The target is a HicB-like antitoxin of toxin-antitoxin system domain-containing protein. The binder is a nanobody, a single antibody domain whose loops CDR1, CDR2 and CDR3 do most of the recognition. Both chains are numbered sequentially from their first residue.

Target sequence: MRQFLVSITKEDDFFIARCPELNVTSQGESLEEAEKNIKEAIELYIESFGVDDLPQKVSKPYITFVEVAHA

Starting binder sequence: QVQLVESGGGLVQAGGSLRLSCAASGRTFSIDLMGWFRQAPGKEREIVGAITWSGIATYYADSVRGRVTISRDYAQNTVYLQMNSLKPEDTAVYYCAAFDRSRKKNGKGPDYWAYWGQGTQVTVSS

The predicted pose of the binder on its target:
């Protein structure tokens, strides 16, 4: 089982899911729908191109949030 | 059976833009993905990008990242490839293809795709 990093942001009335490792983008009307849709898109990518075309696995990124003063 | 017909190819200057179209007909309800591939002289056919038949998800190859957009006109059964900031290395024959998971065959990359158009030439001059 391989993991892919996905980021999801709300843009207007939609949630946009992006997988930068594969350059796959999907969307949904809710966070849950966007997550489901990008998972299905990644699976279809793998089916249509084969596992040998996947990028080499790299270390998982460290992801955090920092607070800054704002205007 | 699915038939695919590309159009929109031609000669364009470097830095320019071009929009390719792929009209799909036949039993299009079986399609899972539509893709654009290209083949430059002396090179293997490579993926440019793909869109799910629903239009909800897209994929783009690293070589064209940020320069192409795939979109779909569901009412016309047509998929578009908008290419911007064209470079001489984008010169190739561009093929529309359709992936139907129920007709997937053994092989590699492009061999998994069941339906192909005839191709349209794109030439980018310096």
């Amino acid at each position: 089982m391989r993991q892919f990093l996905v980021s999801i942001t709300k843009e207007d009335d939609f949630f946009i899911a992006r997988c930068p490792e594969l350059n796959v983008t999907s969307q949904g009307e809710s966070l849950e729908e966007a997550e489901k849709n990008i998972k299905e898109a990644i699976e279809l990518y793998i089916e249509s191109f084969g596992v040998d075309d996947l990028p080499q696995k790299v270390s998982k990124p460290y992801i955090t949030f920092v607070e800054v003063a704002h205007a | 059976q699915v038939q695919l017909v590309e159009s929109g190819g031609g000669l364009v200057q470097a830095g320019g833009s071009l929009r390719l179209s792929c009209a799909a007909s036949g039993r299009t309800f079986s399609i899972d993905l539509m893709g654009w591939f290209r083949q430059a002289p002396g090179k293997e056919r490579e993926i440019v990008g793909a869109i799910t038949w629903s239009g909800i998800a897209t994929y783009y190859a690293d070589s064209v990242r940020g320069r192409v957009t795939i979109s779909r006109d569901y009412a016309q059964n047509t998929v578009y490839l908008q290419m911007n900031s064209l470079k001489p290395e984008d010169t190739a024959v561009y093929y529309c293809a359709a992936f139907d998971r129920s007709r997937k065959k053994n092989g590699k990359g492009p061999d998994y795709w069941a339906y192909w158009g005839q191709g349209t030439q794109v030439t980018v001059s310096s």

The site on the target joins one face of a helix (N37, A41, L44, Y45, E47, S48, F49) to the edge of a strand (N23 to Q27), with L22 and G50 in the adjoining loops. It is therefore mixed: greasy at L44 and F49, acidic at E47, polar along the strand.

In the starting design, CDR1 residues D32 and L33 rest on L44. CDR2 lies along the strand, where the backbone of T58 pairs with that of T25 and Y59 packs against L22, V24 and Y45. CDR3 covers the end of the helix: F99 touches L44, E47 and S48, R101 forms a salt bridge with E47, and Y112 and W113 pack on S48 and F49. No binding was measured for anything described here; structures and outcomes alike are computed.

The first mutant carries L33->K, F99->Y and Y112->R. It ranks far lower than the starting design, which remains the parent. L33 and F99 both touch L44 in the parent, while Y112 covers S48 and F49; the mutant has no reliable modelled pose, so its new contacts cannot be read. Lysine's charge probably suits the nonpolar L44 poorly, but three substitutions arrive together and none can be singled out.

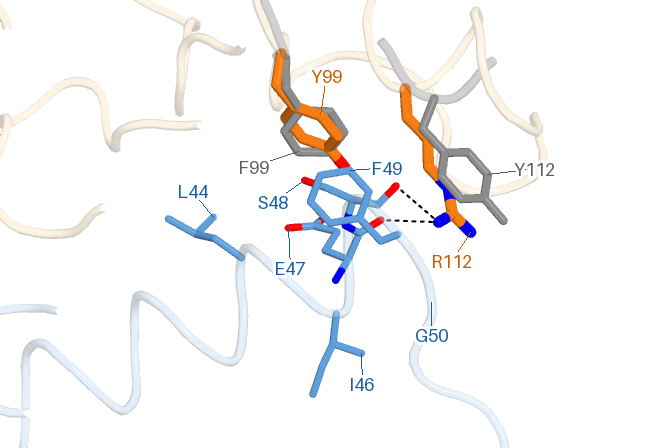
Close-up of Y112->R and F99->Y near L44, E47, S48 and F49, with the old side chains in gray, the new ones in orange and the target's residues in blue. In every panel, a dashed line is a polar contact in that particular model; only those that persist from model to model count as bonds in the text.

The next mutant combines R101->L, Y112->N and A114->D. It is predicted to bind worse than the parent, which is kept. R101 had paired its positive charge with the binder-facing E47, and Y112 had packed on S48 and F49; A114 had no steady contact. The model does not place the mutant dependably. Leucine cannot replace the salt bridge, a likely but unisolated part of the loss.

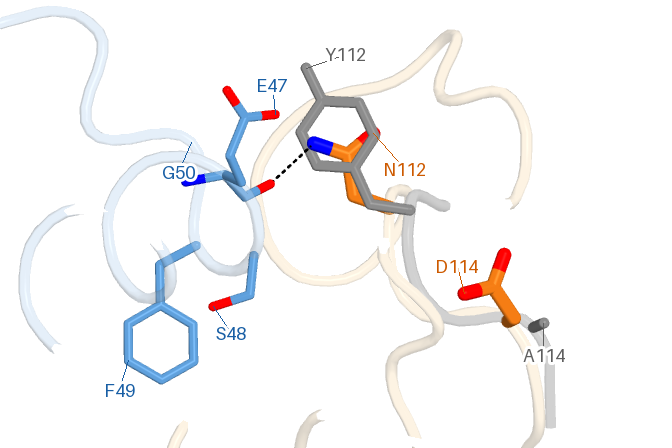
Close-up of Y112->N and A114->D beside target residues E47, S48, F49 and G50.

I56->L, A57->D and F99->Q are now introduced into the same parent. This mutant underperforms by a wide margin in silico and is set aside. In the parent, the backbone of I56 hydrogen-bonds to S26, A57 packs on S26, and F99 lies against L44, E47 and S48. With no trustworthy pose, what replaces these contacts is unknown. Glutamine gives up the aromatic surface at 99, which may contribute.

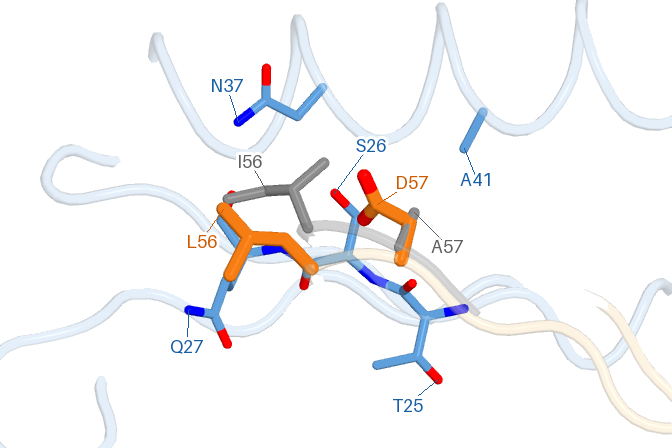
Close-up of A57->D and I56->L, laid onto the parent's pose, near target residues S26, Q27 and N37.

A single substitution follows, Y112->R. The mutant outperforms the parent in silico and becomes the new parent, so R112 is carried forward. Tyrosine had only packed on S48 and F49. Arginine keeps that packing, extends it to G50, and its side chain hydrogen-bonds to the backbone of E47. Nearby, K104 exchanges a hydrogen bond to E47's backbone for a salt bridge with E47, and K108 forms one with D52. A long, positively charged side chain plausibly fits this acidic stretch better than tyrosine does.

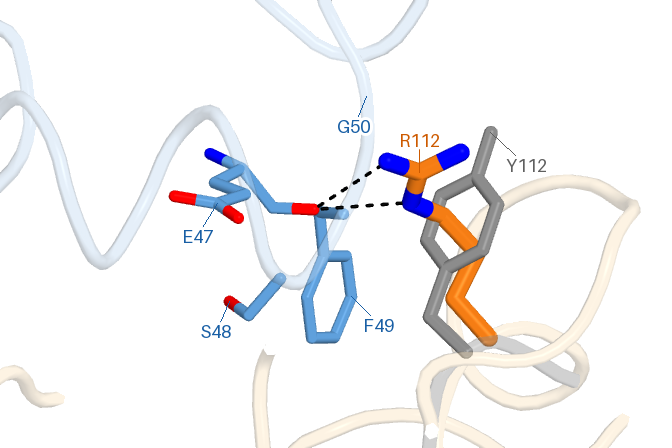
Close-up of Y112->R beside target residues E47, S48, F49 and G50.

R112->K tests the other common long, positively charged side chain at this position. It is inferior to the parent by the score, and R112 stays. K112 still packs on S48, F49 and G50, but the hydrogen bond to E47's backbone is gone. K104 also loses its packing and salt bridge with E47, and K108 its packing on D52. Since both residues are positive, charge alone does not explain arginine's advantage; its larger hydrogen-bonding group probably matters.

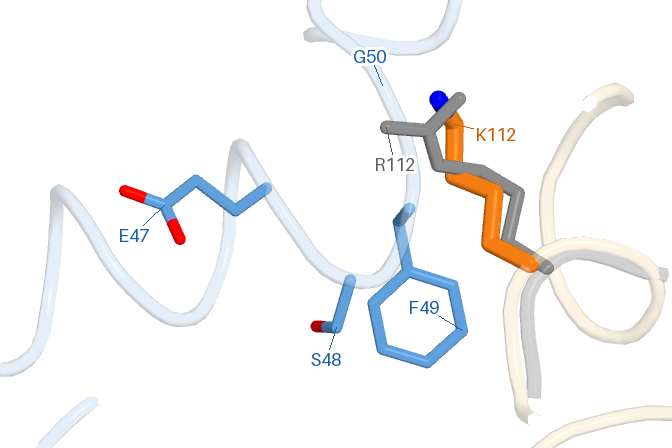
Close-up of R112->K beside target residues E47, S48, F49 and G50.

The next mutant joins D32->Y, I56->V and A57->S. It ranks higher than the parent, and all three substitutions are carried forward. Y32 still packs on L44, now with an aromatic ring instead of a charged group, a change that plausibly suits leucine. V56 keeps its contact with N37 and pairs its backbone with that of Q27, whereas I56 had used its backbone to reach S26. S57 packs on S26 as A57 did and adds a hydrogen bond to it. Some contacts disappear: a backbone hydrogen bond from Y60 to N23, F99's packing on L44 and K104's on E47. The gain belongs to the set, not to any one member.

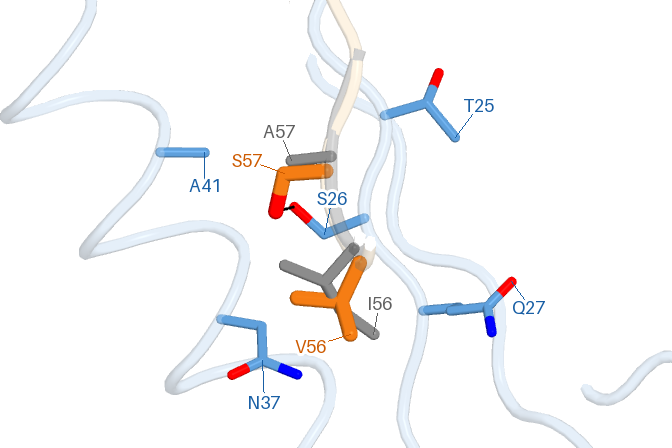
Close-up of I56->V and A57->S near target residues S26, Q27 and N37.

Y32->S, S57->N and K108->L are tried together on this new parent. The mutant is computed to be strongly unfavorable, and the parent stands. Y32 had covered L44, S57 had hydrogen-bonded to S26, and K108 had packed on D52. The mutant's pose is too uncertain to show what takes their place. Serine offers L44 much less surface than tyrosine, one possible cause among three.

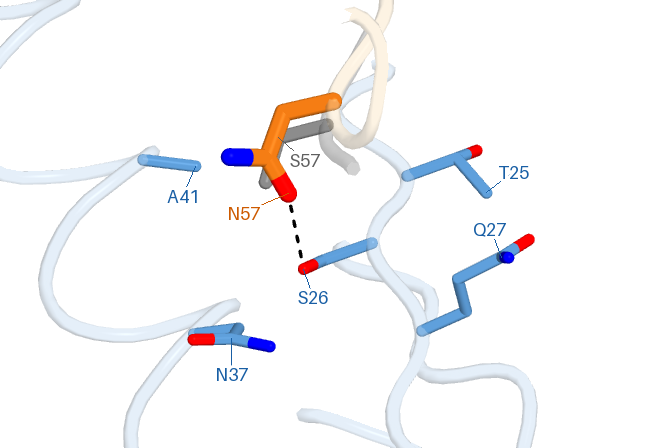
Close-up of S57->N near target residues T25, S26, Q27 and N37.

Another triple mutant brings F99->L, G109->R and R112->Y. It ranks far lower, so nothing is carried forward. The parent's F99 packs on E47 and S48, the backbone of G109 pairs with that of F49, and R112 grips the backbone of E47. No dependable pose emerges for the mutant. The return to tyrosine at 112 removes arginine's charge, which may hurt, though the other two substitutions could be as much to blame.

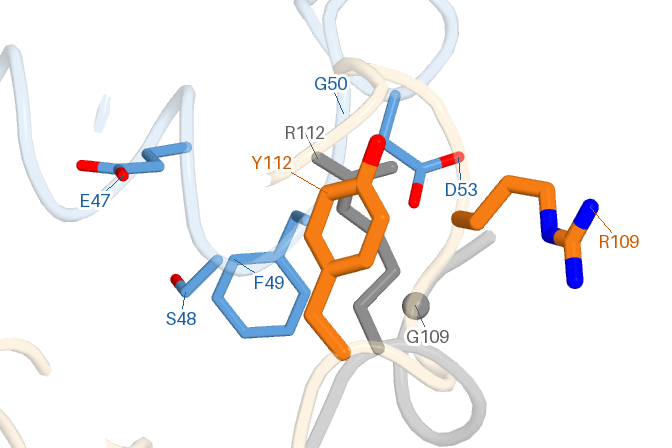
Close-up of R112->Y and G109->R, laid onto the parent's pose, near target residues E47, S48, F49 and G50.

Y32->W, Y59->W and F99->Y put three aromatic residues in place of three others. The mutant is predicted to bind worse than the parent, which is retained. Here the new contacts are visible. W32 still packs on L44, and Y99 gains a hydrogen bond to E47. W59 leaves L22 and N23 for L44 and F49, while keeping V24 and Y45. R112 gains a salt bridge with E47 but loses its hydrogen bond to that residue's backbone, and G109 loses its pairing with F49. The bulk of tryptophan may disturb the fit, but the contacts do not say which substitution is responsible.

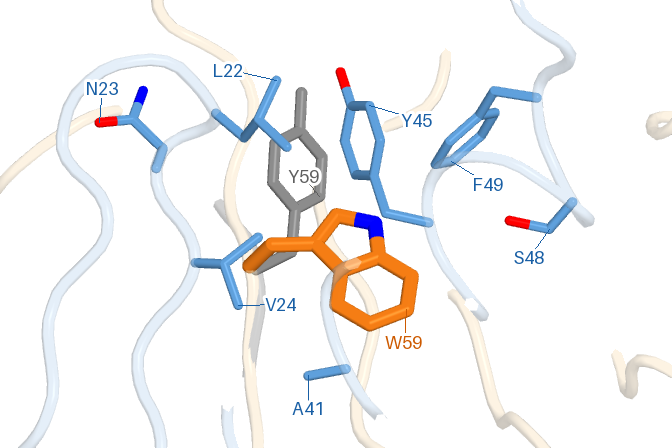
Close-up of Y59->W near target residues L22, N23, V24, Y45 and F49.

L33->V, Y59->W and F99->L form the next mutant. It underperforms the parent in silico and is not kept. V33 makes only slight contact with L44, and L99 has little left beyond a glancing touch on S48. W59 again gives up L22 and N23 and reaches F49. Y60 gains a backbone hydrogen bond to N23, but D62 loses its own bond there, R101 its salt bridge with E47, and G109 its pairing with F49. Smaller side chains at 33 and 99 probably cover the helix less well.

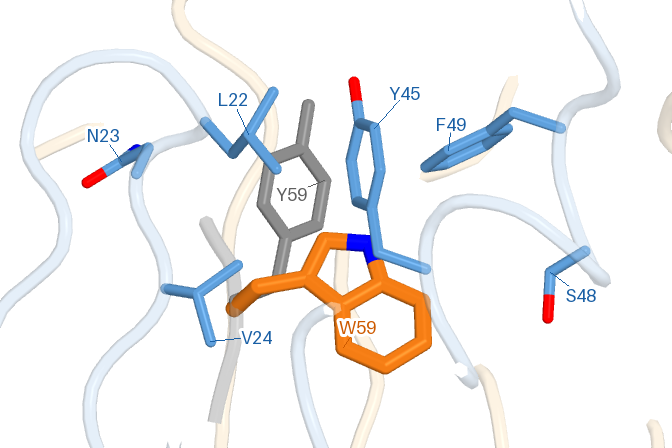
Close-up of Y59->W near target residues L22, N23, V24, Y45 and F49.

F29->D changes one CDR1 residue. The mutant is computed to be about level with the parent, and F29 is kept. Neither phenylalanine nor aspartate has a steady contact with the target here, which is consistent with so small an effect.

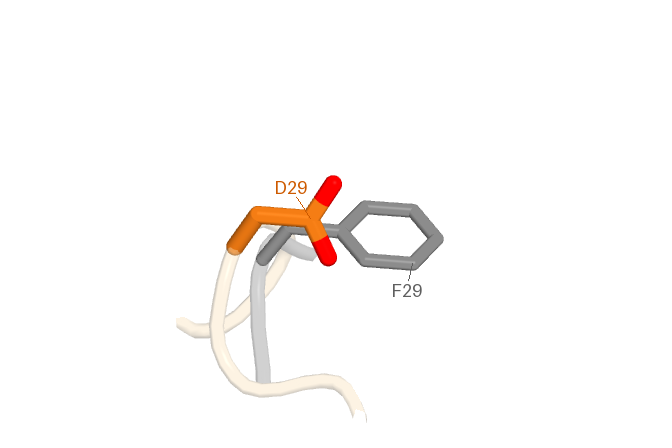
Close-up of F29->D, with no target residue near enough to be drawn.

Y59->W, R101->V and R112->I are combined next. This mutant is far inferior by the score, and the parent remains. R101 and R112 both engage E47 in the parent, the first through a salt bridge and the second through a hydrogen bond to its backbone. The mutant's contacts cannot be resolved. Two positive charges are lost beside an acidic residue, a plausible reason for a large penalty, with Y59->W a further unknown.

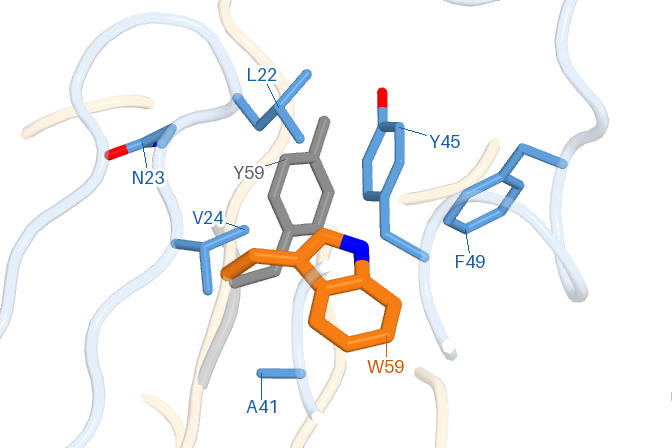
Close-up of Y59->W near target residues L22, N23, V24, Y45 and F49.

The following mutant holds L33->K, S57->T and G109->T. It is predicted to bind far worse than the parent, which is unchanged. The contacts at stake are L33 on L44, S57's hydrogen bond to S26, and the backbone pairing of G109 with F49. The model offers no clear replacement for any of them. Lysine again sets a charge against L44, a likely but unproven source of trouble.

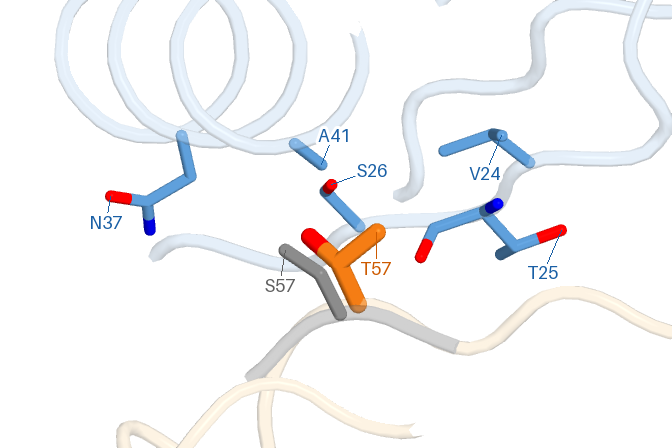
Close-up of S57->T, laid onto the parent's pose, near target residues T25, S26 and N37.

S57->G, F99->I and G109->R make up another triple mutant. It ranks far below the parent and is discarded. Glycine has no side chain with which to repeat S57's hydrogen bond to S26, and isoleucine lacks the aromatic ring that F99 lays on E47 and S48. The pose is unreliable, so the loss can only be assigned to the group; the missing hydroxyl at 57 is one reasonable suspect.

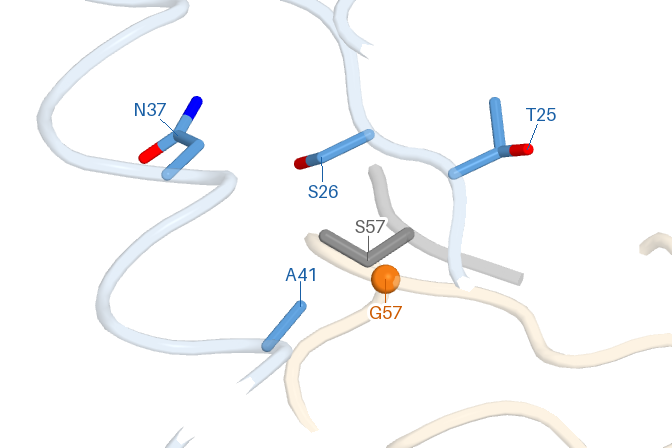
Close-up of S57->G near target residues T25, S26, N37 and A41.

S57->N, Y59->F and K108->Y are examined together. The mutant is computed to be highly unfavorable, leaving the parent in place. Y59 packs on L22, N23, V24 and Y45, and phenylalanine differs from it only by lacking the hydroxyl. S57 bonds to S26, and K108 sits on D52, where tyrosine brings no positive charge. That lost charge may matter, but without a dependable pose the three effects cannot be separated.

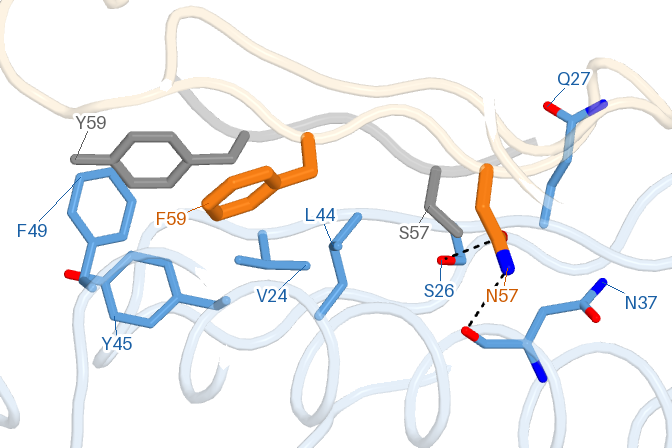
Close-up of Y59->F and S57->N near target residues V24, S26, Q27 and Y45.

Y32->S, L33->S and V56->D come next. The mutant underperforms the parent severely in silico, and none of the three is adopted. Y32 and L33 together cover L44, while V56 packs on N37 and pairs its backbone with Q27. The mutant's arrangement is unresolved. Two small polar residues probably make a poor cover for leucine, although aspartate at 56 may also contribute.

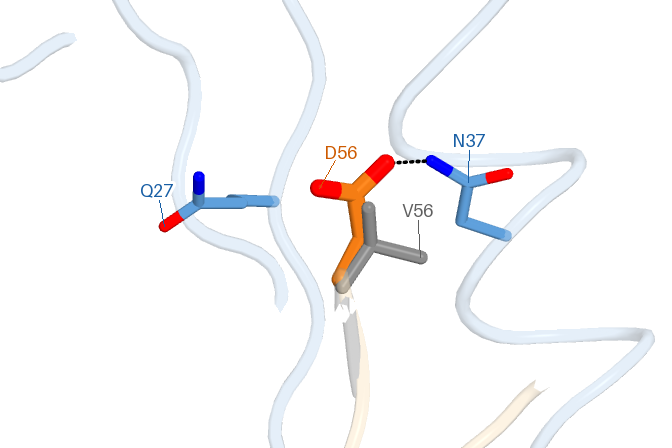
Close-up of V56->D near target residues Q27 and N37.

Y32->A, V56->T and S57->K form a further mutant. It is far inferior to the parent by the score, and the parent holds. Alanine removes the ring that Y32 places on L44, threonine makes position 56 more polar, and lysine replaces the small S57 at S26. No convincing pose is available. The size of lysine at a position served by a compact side chain may be a problem, but the test does not isolate it.

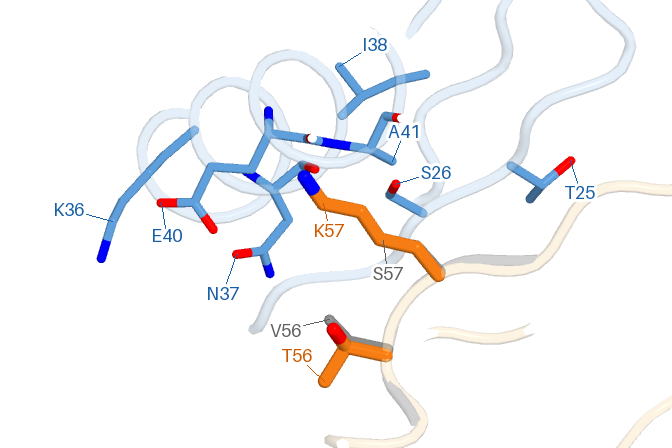
Close-up of S57->K and V56->T, laid onto the parent's pose, near target residues T25, S26 and N37.

Y59->I, G109->R and R112->Q are now combined. The mutant ranks far lower, and the parent is retained. Y59 had spread over L22, N23, V24 and Y45, G109 had paired with F49, and R112 had held E47's backbone. Their replacements cannot be placed with confidence. Glutamine is polar but uncharged, so it cannot offer E47 what arginine does; that is only one candidate cause.

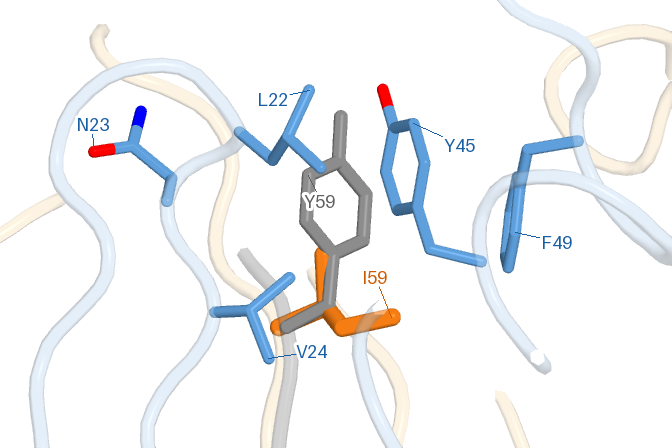
Close-up of Y59->I near target residues L22, N23, V24, Y45 and F49.

M34->I, F99->Y and R103->G make the next mutant. It is superior to the parent by the score, and all three substitutions are carried forward. Y99 keeps F99's packing on E47 and S48 and adds a hydrogen bond to E47, which tyrosine's hydroxyl makes possible and which plausibly helps. Positions 34 and 103 have no steady target contact before or after, so the contacts do not reveal what they contribute. R101 loses its packing on L44.

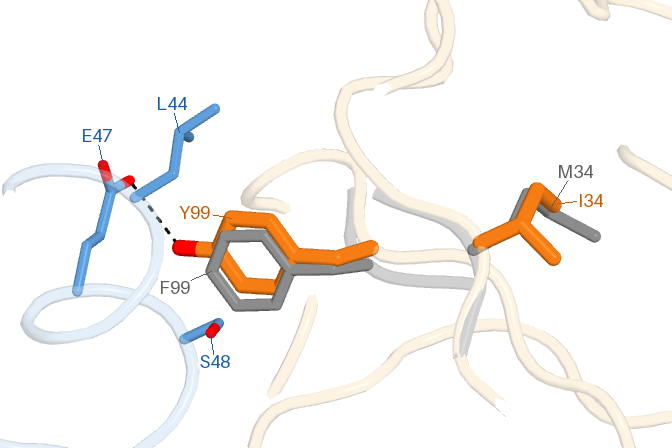
Close-up of F99->Y and M34->I near target residues L44, E47 and S48.

This last mutant is the best design overall. It differs from the starting design by D32->Y, M34->I, I56->V, A57->S, F99->Y, R103->G and Y112->R, and it is predicted to bind far better, with moderate confidence in its modelled interface.

Final binder sequence: QVQLVESGGGLVQAGGSLRLSCAASGRTFSIYLIGWFRQAPGKEREIVGAITWSGVSTYYADSVRGRVTISRDYAQNTVYLQMNSLKPEDTAVYYCAAYDRSGKKNGKGPDRWAYWGQGTQVTVSS

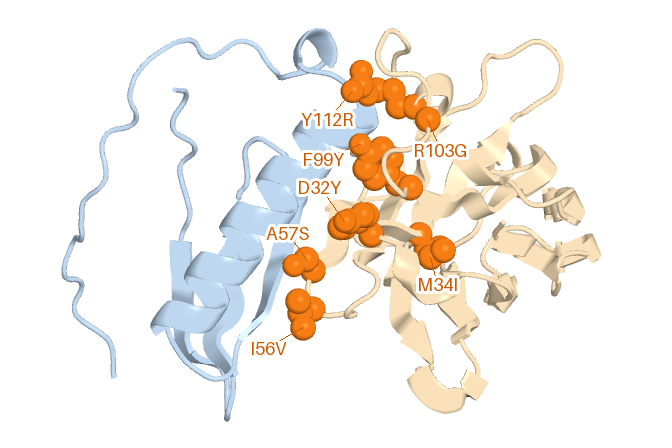
The whole final complex, with the target in pale blue, the binder in pale orange and the side chains that differ from the start as orange spheres.

What this target wants from a binder, as far as the predictions go, is a different chemistry for each part of its surface. At the end of the helix they favor arginine at 112, the best-supported choice: single substitutions place it above both tyrosine and lysine. Asparagine, isoleucine and glutamine there appear only in losing combinations. R101 supplies a salt bridge to E47, and both mutants that replace it with a nonpolar residue rank lower, though never alone. At 99 an aromatic side chain looks preferable, ideally tyrosine, yet F99->Y also occurs in two losing mutants, so its benefit depends on its company or is small.

Around L44, the predictions favor nonpolar or aromatic cover: leucine at 33 and tyrosine at 32. Lysine, serine and valine at 33 all accompany losses. Along the strand, they favor a compact serine at 57, valine at 56 and tyrosine at 59; every other residue tried at 57 or 59 after these were in place came with a lower rank, always in combination. G109 is best left alone, since each mutant that replaces it ranks far lower. Position 29 seems tolerant. The main things to avoid are charge against L44, loss of positive charge near E47, and bulk or lost hydrogen bonding beside S26.